User: How does this nanobody sit on its target, a DUF3303 domain-containing protein from unclassified Caldilineaceae?

Target: MMLYKLIITFDARDGEAGAGQRFFAQNIAPLVQGHGRVYVGEIWWTMWGEIPQFLGGIIAEGSADALRELVRTDRWQKLWEEFKSLVDNLSLRLVQEEV

Starting design: QVQLQESGGGLVQPGGSLRLSCAASGLSISDNSISWYRQAPGKERELVATTSTITTTPQYADSVKGRFTISRDNAKNTVSLQMNSLKPEDTAVYYCNLILLRGRRLLNYWGQGTQVTVSS

Predicted structure:
Amino acid sequence: MMLYKLIITFDARDGEAGAGQRFFAQNIAPLVQGHGRVYVGEIWWTMWGEIPQFLGGIIAEGSADALRELVRTDRWQKLWEEFKSLVDNLSLRLVQEEV
Amino acid sequence: QVQLQESGGGLVQPGGSLRLSCAASGLSISDNSISWYRQAPGKERELVATTSTITTTPQYADSVKGRFTISRDNAKNTVSLQMNSLKPEDTAVYYCNLILLRGRRLLNYWGQGTQVTVSS
């Protein structure tokens, strides 16, 4: 079975620790949860090493279509622009794994 | 323990109104967003409305904009969904939901749901 993931990464800005994580939980996760056939996956925090400080996954099973549909929504695009204003090095990539 | 309890569902004729309420216990809603979802039989769950405490105004699904209003009462620790001009398509179980980070853990709380039926 193929898993597809949108991987979200970012770093906190000076003086704004926690803003990105709260934004993810309060805005991104609810939107993901209401979009069929996708779900919030693992969340990782860098303990040592370089960037990124936060890594979160949004998962689809069998096909990436639902993930592509999600990121095309007006709501996602508006949230993504706001997210950019809260954190540094915000990045999104689509990856796959055979399981 | 954190609990969410929905109330206010029922049977109503098309064009009618209902007010749903979500009471939270075990944590304060003042720093958290609460969302309403609905699910009709045989359909996927959809996000109906969400509040925000820090970054955005309340958001609504296109199908309910102008008819539904989400509001919060921090003193009573409740979130309400005012539903006007109801249509048969609004028939569903309505759930309130809270997602939050506690430290490094994502927590996801659901109410049990309240049935809304719009039928003549």

Reply: Every structure and binding outcome here is computed rather than measured. Residues are numbered sequentially along each chain, not by an antibody scheme.

The binder gathers around a helical stretch of the target. Its CDR1 and CDR2 loops meet target Gln26 and Asn27, while in CDR3, Ile99 rests on target Ala29 and Pro30, and Arg104 and Leu106 reach a neighboring strand. Binder Tyr37, Asn97 and Asn108 all hydrogen-bond to target Gln33. This design begins as the current lead.

User: What does glutamine in place of Thr56 do in the binder's CDR2?

Reply: It is predicted to be tolerated, and the current lead stays. Threonine hydrogen-bonds to target Asn27, whereas the longer glutamine bonds to target Arg75 and Glu82. Binder Thr53 also loses its bond to target Gln26, so gains and losses may cancel.

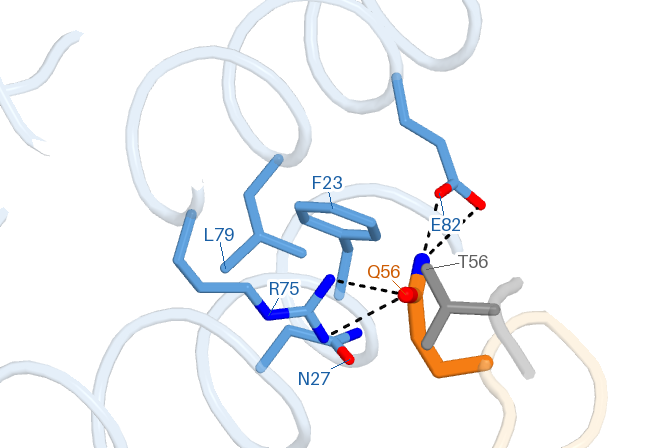
Glutamine (orange) in place of Thr56 (gray), with target residues including Asn27, Arg75 and Glu82 in blue. Each close-up shows one of several predicted models, with close polar atoms joined by dashes; a bond that most other predictions lack is treated as absent in the text.

User: And valine in place of Ile99?

Reply: Predicted binding is far weaker. Isoleucine lies against target Ala29 and Pro30, and with valine no reliable pose emerges. Valine is just one carbon smaller, which suggests that this nonpolar patch needs isoleucine's full reach.

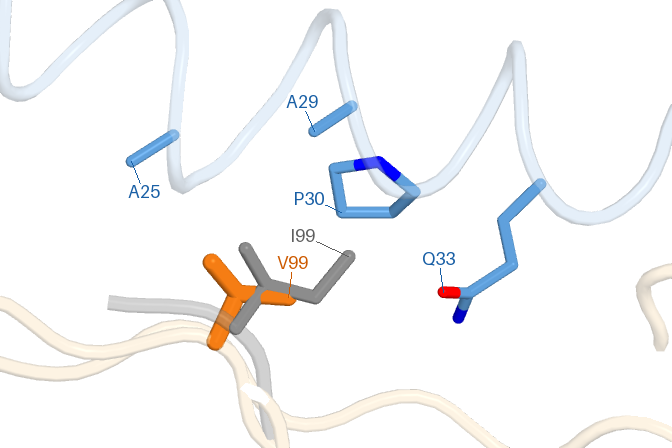
Valine in place of Ile99, overlaid on the lead's pose beside target Ala29 and Pro30.

User: What about arginine in place of Leu101, also in CDR3?

Reply: It is predicted to destabilize the complex greatly. Leucine rests against target Gln21, but the arginine design cannot be placed with confidence. A long, charged side chain may be a poor substitute for compact nonpolar packing.

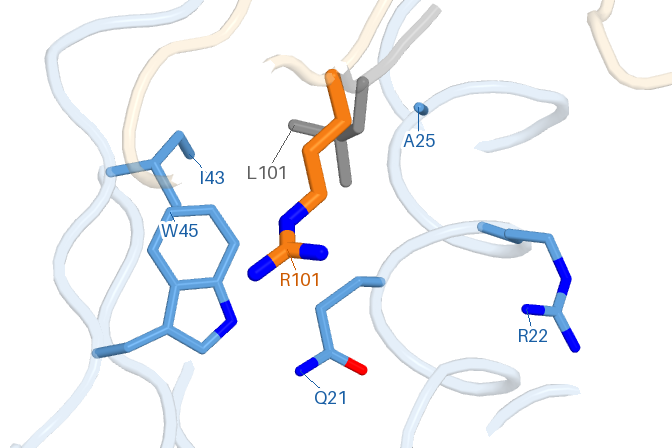
Arginine in place of Leu101, near target Gln21, Arg22 and Ile43.

User: How does tyrosine in place of Ser33 fare in CDR1?

Reply: Predicted affinity decreases sharply. Serine sits against target Gln26, while tyrosine meets target Pro30 with the binder in a different pose. The ring probably cannot fit the original arrangement.

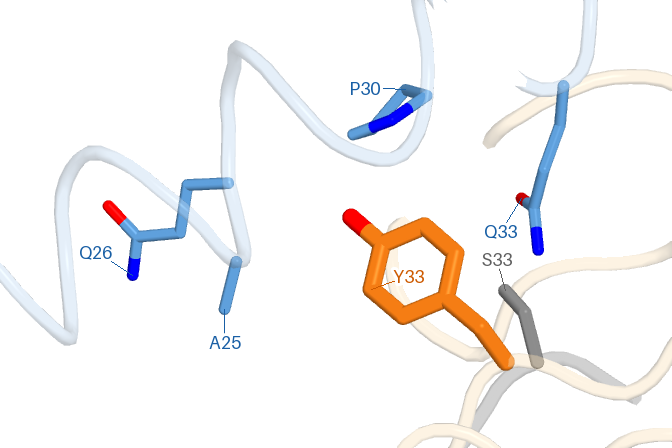
Tyrosine in place of Ser33, with the earlier binder overlaid on the new pose near target Gln26 and Pro30.

User: And phenylalanine in place of Ser35?

Reply: This mutation is predicted to be severely damaging. The CDR1 serine only grazes target Pro30, yet phenylalanine leaves no dependable pose. A position that makes little contact may still lack room for a ring.

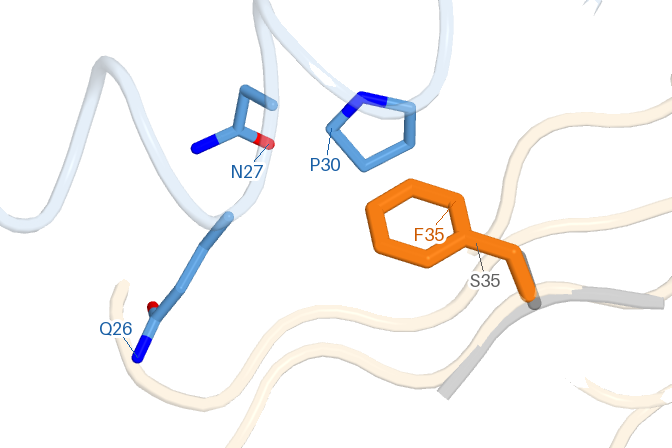
Phenylalanine in place of Ser35, overlaid on the lead's pose by target Gln26, Asn27 and Pro30.

User: What happens with leucine in place of Gln59?

Reply: Predicted binding is about the same, so glutamine stays. In CDR2, it lies against target Arg75 and hydrogen-bonds to it, whereas leucine touches target Leu79. A nonpolar contact seems to compensate for a polar one.

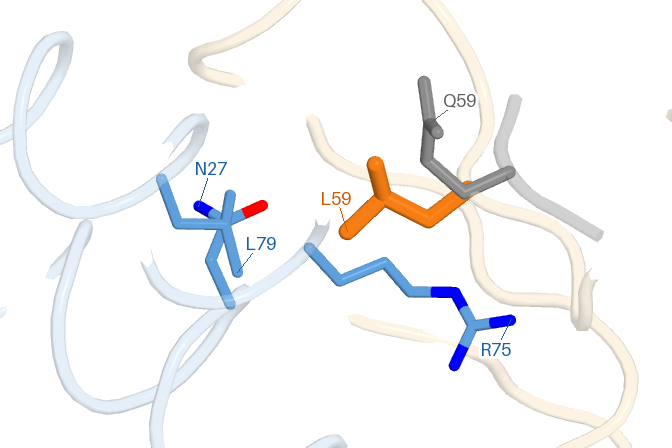
Leucine in place of Gln59, with target Asn27, Arg75 and Leu79.

User: And glutamine in place of Ser52?

Reply: Predicted affinity is essentially unchanged, and the mutation is not kept. Neither side chain makes a lasting target contact from this CDR2 position in these designs, which may explain the indifference.

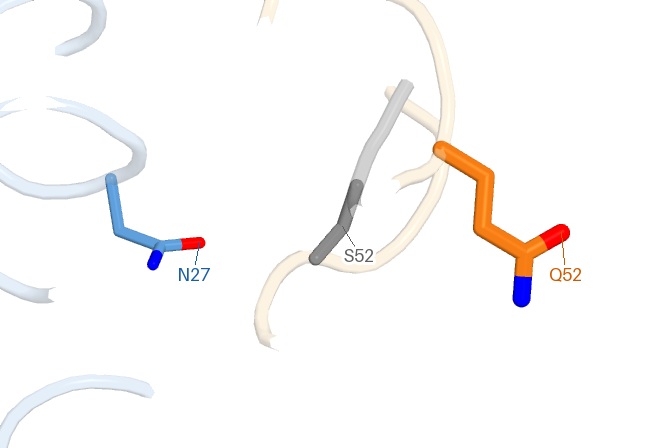
Glutamine in place of Ser52, near target Asn27.

User: What does phenylalanine in place of Thr55 do?

Reply: It is predicted to be tolerated, without displacing the current lead. Threonine only brushes target Phe23 and Glu82, while the ring settles against target Arg22, Phe23 and Leu86. Binder Thr53 loses its hydrogen bond to target Gln26, perhaps offsetting the added packing.

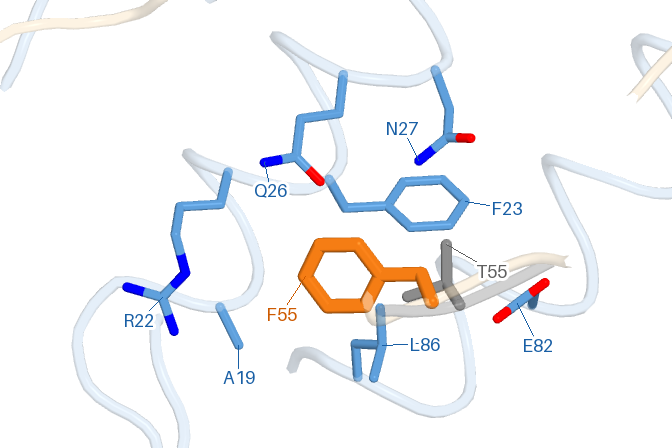
Phenylalanine in place of Thr55, among target Arg22, Phe23, Glu82 and Leu86.

User: How about alanine in place of Thr53?

Reply: It is predicted to strengthen binding, and this design becomes the current lead. Threonine hydrogen-bonds to target Gln26, and alanine does so through its backbone. Binder Ser52 now bonds to target Gln26 and Asn27, and binder Ile54 reaches target Ala19, although the salt bridge from binder Glu44 to target Arg37 disappears. The smaller side chain plausibly lets CDR2 settle closer to the helix.

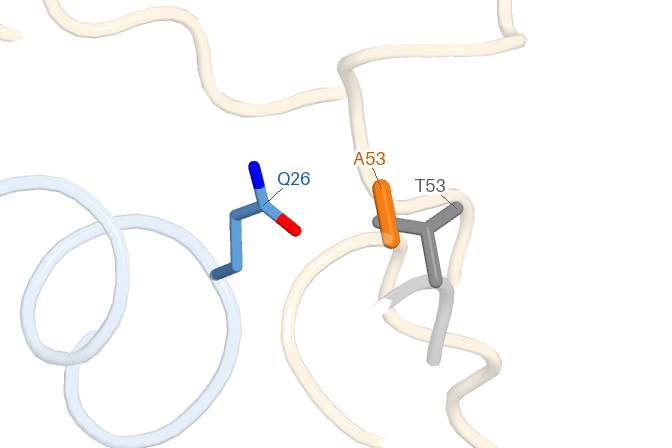
Alanine in place of Thr53, beside target Gln26.

User: With that alanine kept, what about leucine in place of Gly103?

Reply: Predicted binding holds steady, so glycine remains. It skims target Trp45 from CDR3, and leucine finds no consistent partner, apparently leaving its extra nonpolar surface unused.

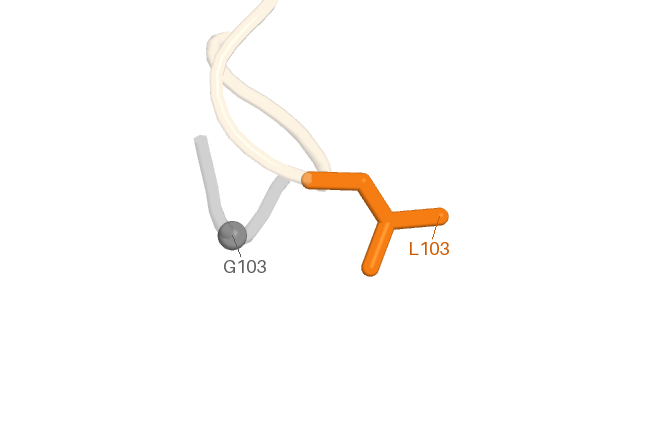
Leucine in place of Gly103, with no target residue close enough to draw.

User: And glycine in place of Ser33?

Reply: Predicted affinity increases, so the current lead now carries both Gly33 and Ala53. Serine lies against target Gln26 and hydrogen-bonds to its backbone, whereas glycine uses its own backbone to bond to that residue. Binder Ile54 loses its hold on target Gln26, but binder Leu47 gains packing with target Arg75, and binder Leu101 with target Ile43. Removing the side chain may let the whole binding face seat more comfortably.

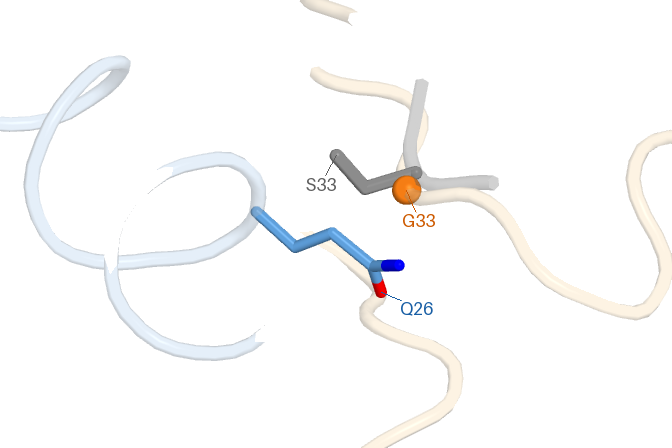
Glycine in place of Ser33, next to target Gln26.

User: What follows from tyrosine in place of Ala53?

Reply: It is predicted to weaken binding greatly. Position 53 keeps its backbone bond to target Gln26, but binder Gly33 loses its own, and binder Leu47 leaves target Arg75. The bulky ring likely disturbs the fit beyond its own loop.

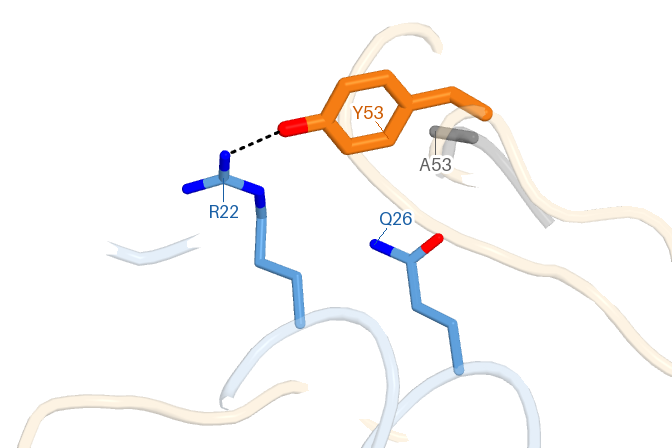
Tyrosine in place of Ala53, with target Arg22 and Gln26.

User: And alanine in place of Gly33?

Reply: Predicted binding is weaker, so glycine stays. The backbone bond to target Gln26 gives way to simple packing. Binder Ile54 regains its contacts with that glutamine and binder Leu106 meets target Ala25, but binder Leu47 loses target Arg75, and binder Leu101 and Arg104 lose target Ile43. Together with serine and tyrosine, this suggests that even a methyl group gets in the way here.

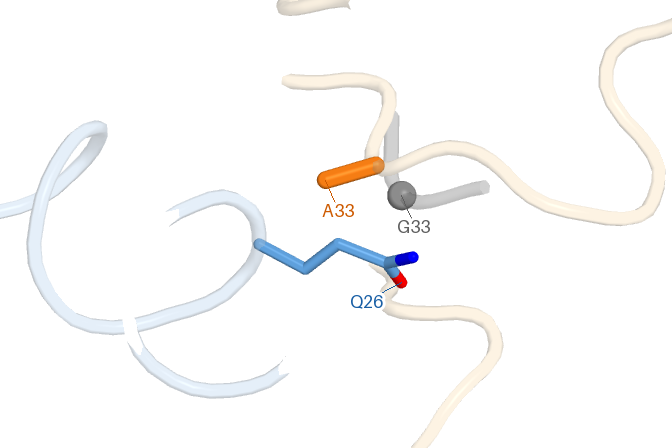
Alanine in place of Gly33, beside target Gln26.

User: How does arginine in place of Ser35 fare?

Reply: It is predicted to be highly damaging. Serine's faint contact with target Pro30 is exchanged for a design with no trustworthy pose. Since arginine and phenylalanine differ so much chemically, their bulk is the likely shared problem.

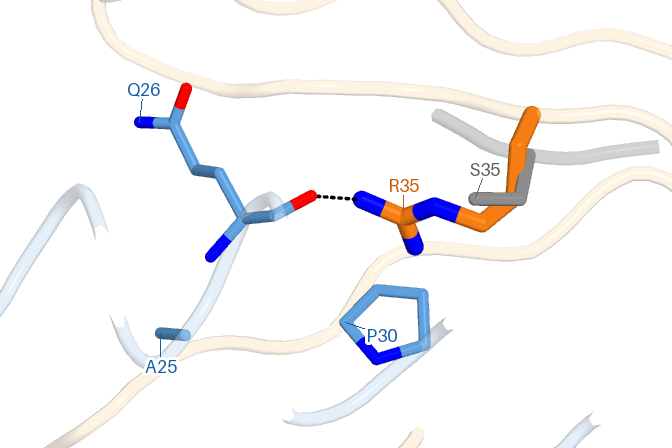
Arginine in place of Ser35, overlaid on the lead's pose near target Ala25, Gln26 and Pro30.

User: What about phenylalanine in place of Arg104?

Reply: The mutation is predicted to be tolerated, and the current lead stands. Arginine lies along target Ile43, Trp44 and Trp45, while phenylalanine keeps only Trp45. Binder Leu106 gains target Ala25 as binder Leu101 loses target Ile43. The positive charge appears dispensable here.

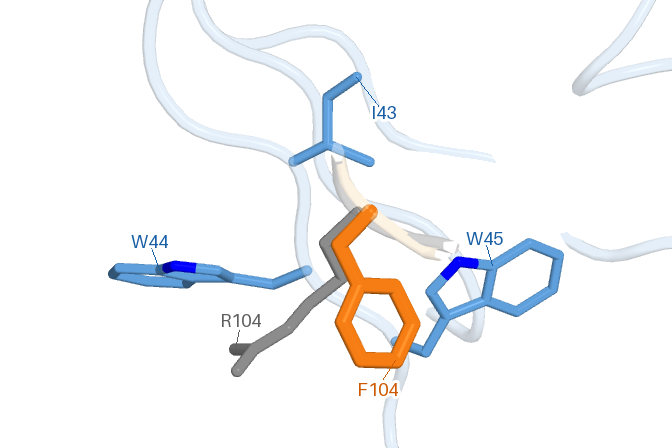
Phenylalanine in place of Arg104, by target Ile43, Trp44 and Trp45.

User: And asparagine in place of Ser52?

Reply: Predicted affinity decreases steeply. Serine hydrogen-bonds to both target Gln26 and Asn27, while asparagine keeps the Asn27 bond but merely touches Gln26. Binder Ile54 also loses target Ala19, and binder Thr55 loses target Phe23 and Glu82. Glutamine is tolerated here in the starting design, so the position may turn selective only once CDR2 sits closer.

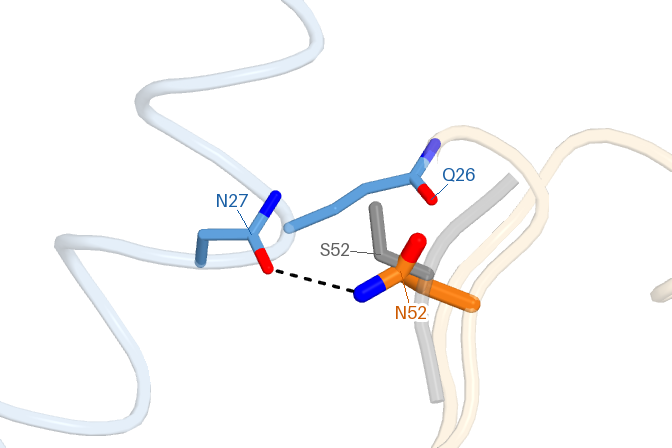
Asparagine in place of Ser52, with target Gln26 and Asn27.

User: Which design comes out best overall?

Reply: It is the one with glycine in place of Ser33 and alanine in place of Thr53. Its predicted binding is far stronger than the starting design's, and its interface is modelled with confidence.

Final design: QVQLQESGGGLVQPGGSLRLSCAASGLSISDNGISWYRQAPGKERELVATTSAITTTPQYADSVKGRFTISRDNAKNTVSLQMNSLKPEDTAVYYCNLILLRGRRLLNYWGQGTQVTVSS

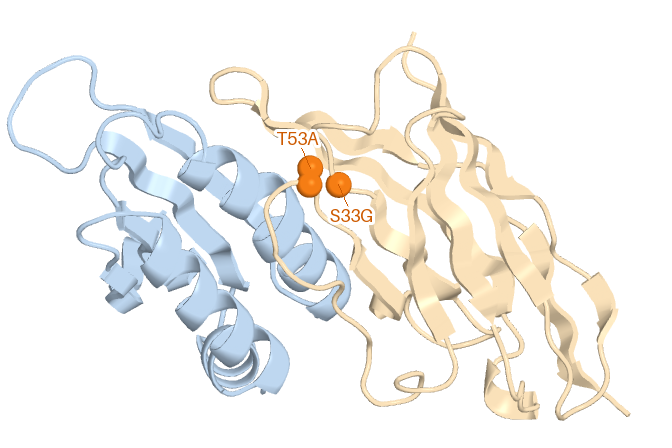
The final complex, with the target pale blue, the binder pale orange, and the changed residues Gly33 and Ala53 as orange spheres.

User: What does this target want from a binder?

Reply: The predictions favor small residues around target Gln26: glycine at binder position 33 and alanine at 53, both bonding through the backbone, with serine at 52 bridging target Gln26 and Asn27. They also favor nonpolar packing from CDR3, with Ile99 on target Ala29 and Pro30, and Leu101 on target Gln21 and Ile43. The polar side chains of binder Tyr37, Asn97 and Asn108 hold target Gln33, though no mutation tests them.

Binder positions 55, 56, 59, 103 and 104 each accept the one alternative tried, without predicted gain. The predictions argue against bulk at 33, 35 and 53, shortening Ile99, arginine at 101, and asparagine at 52 once that serine is engaged.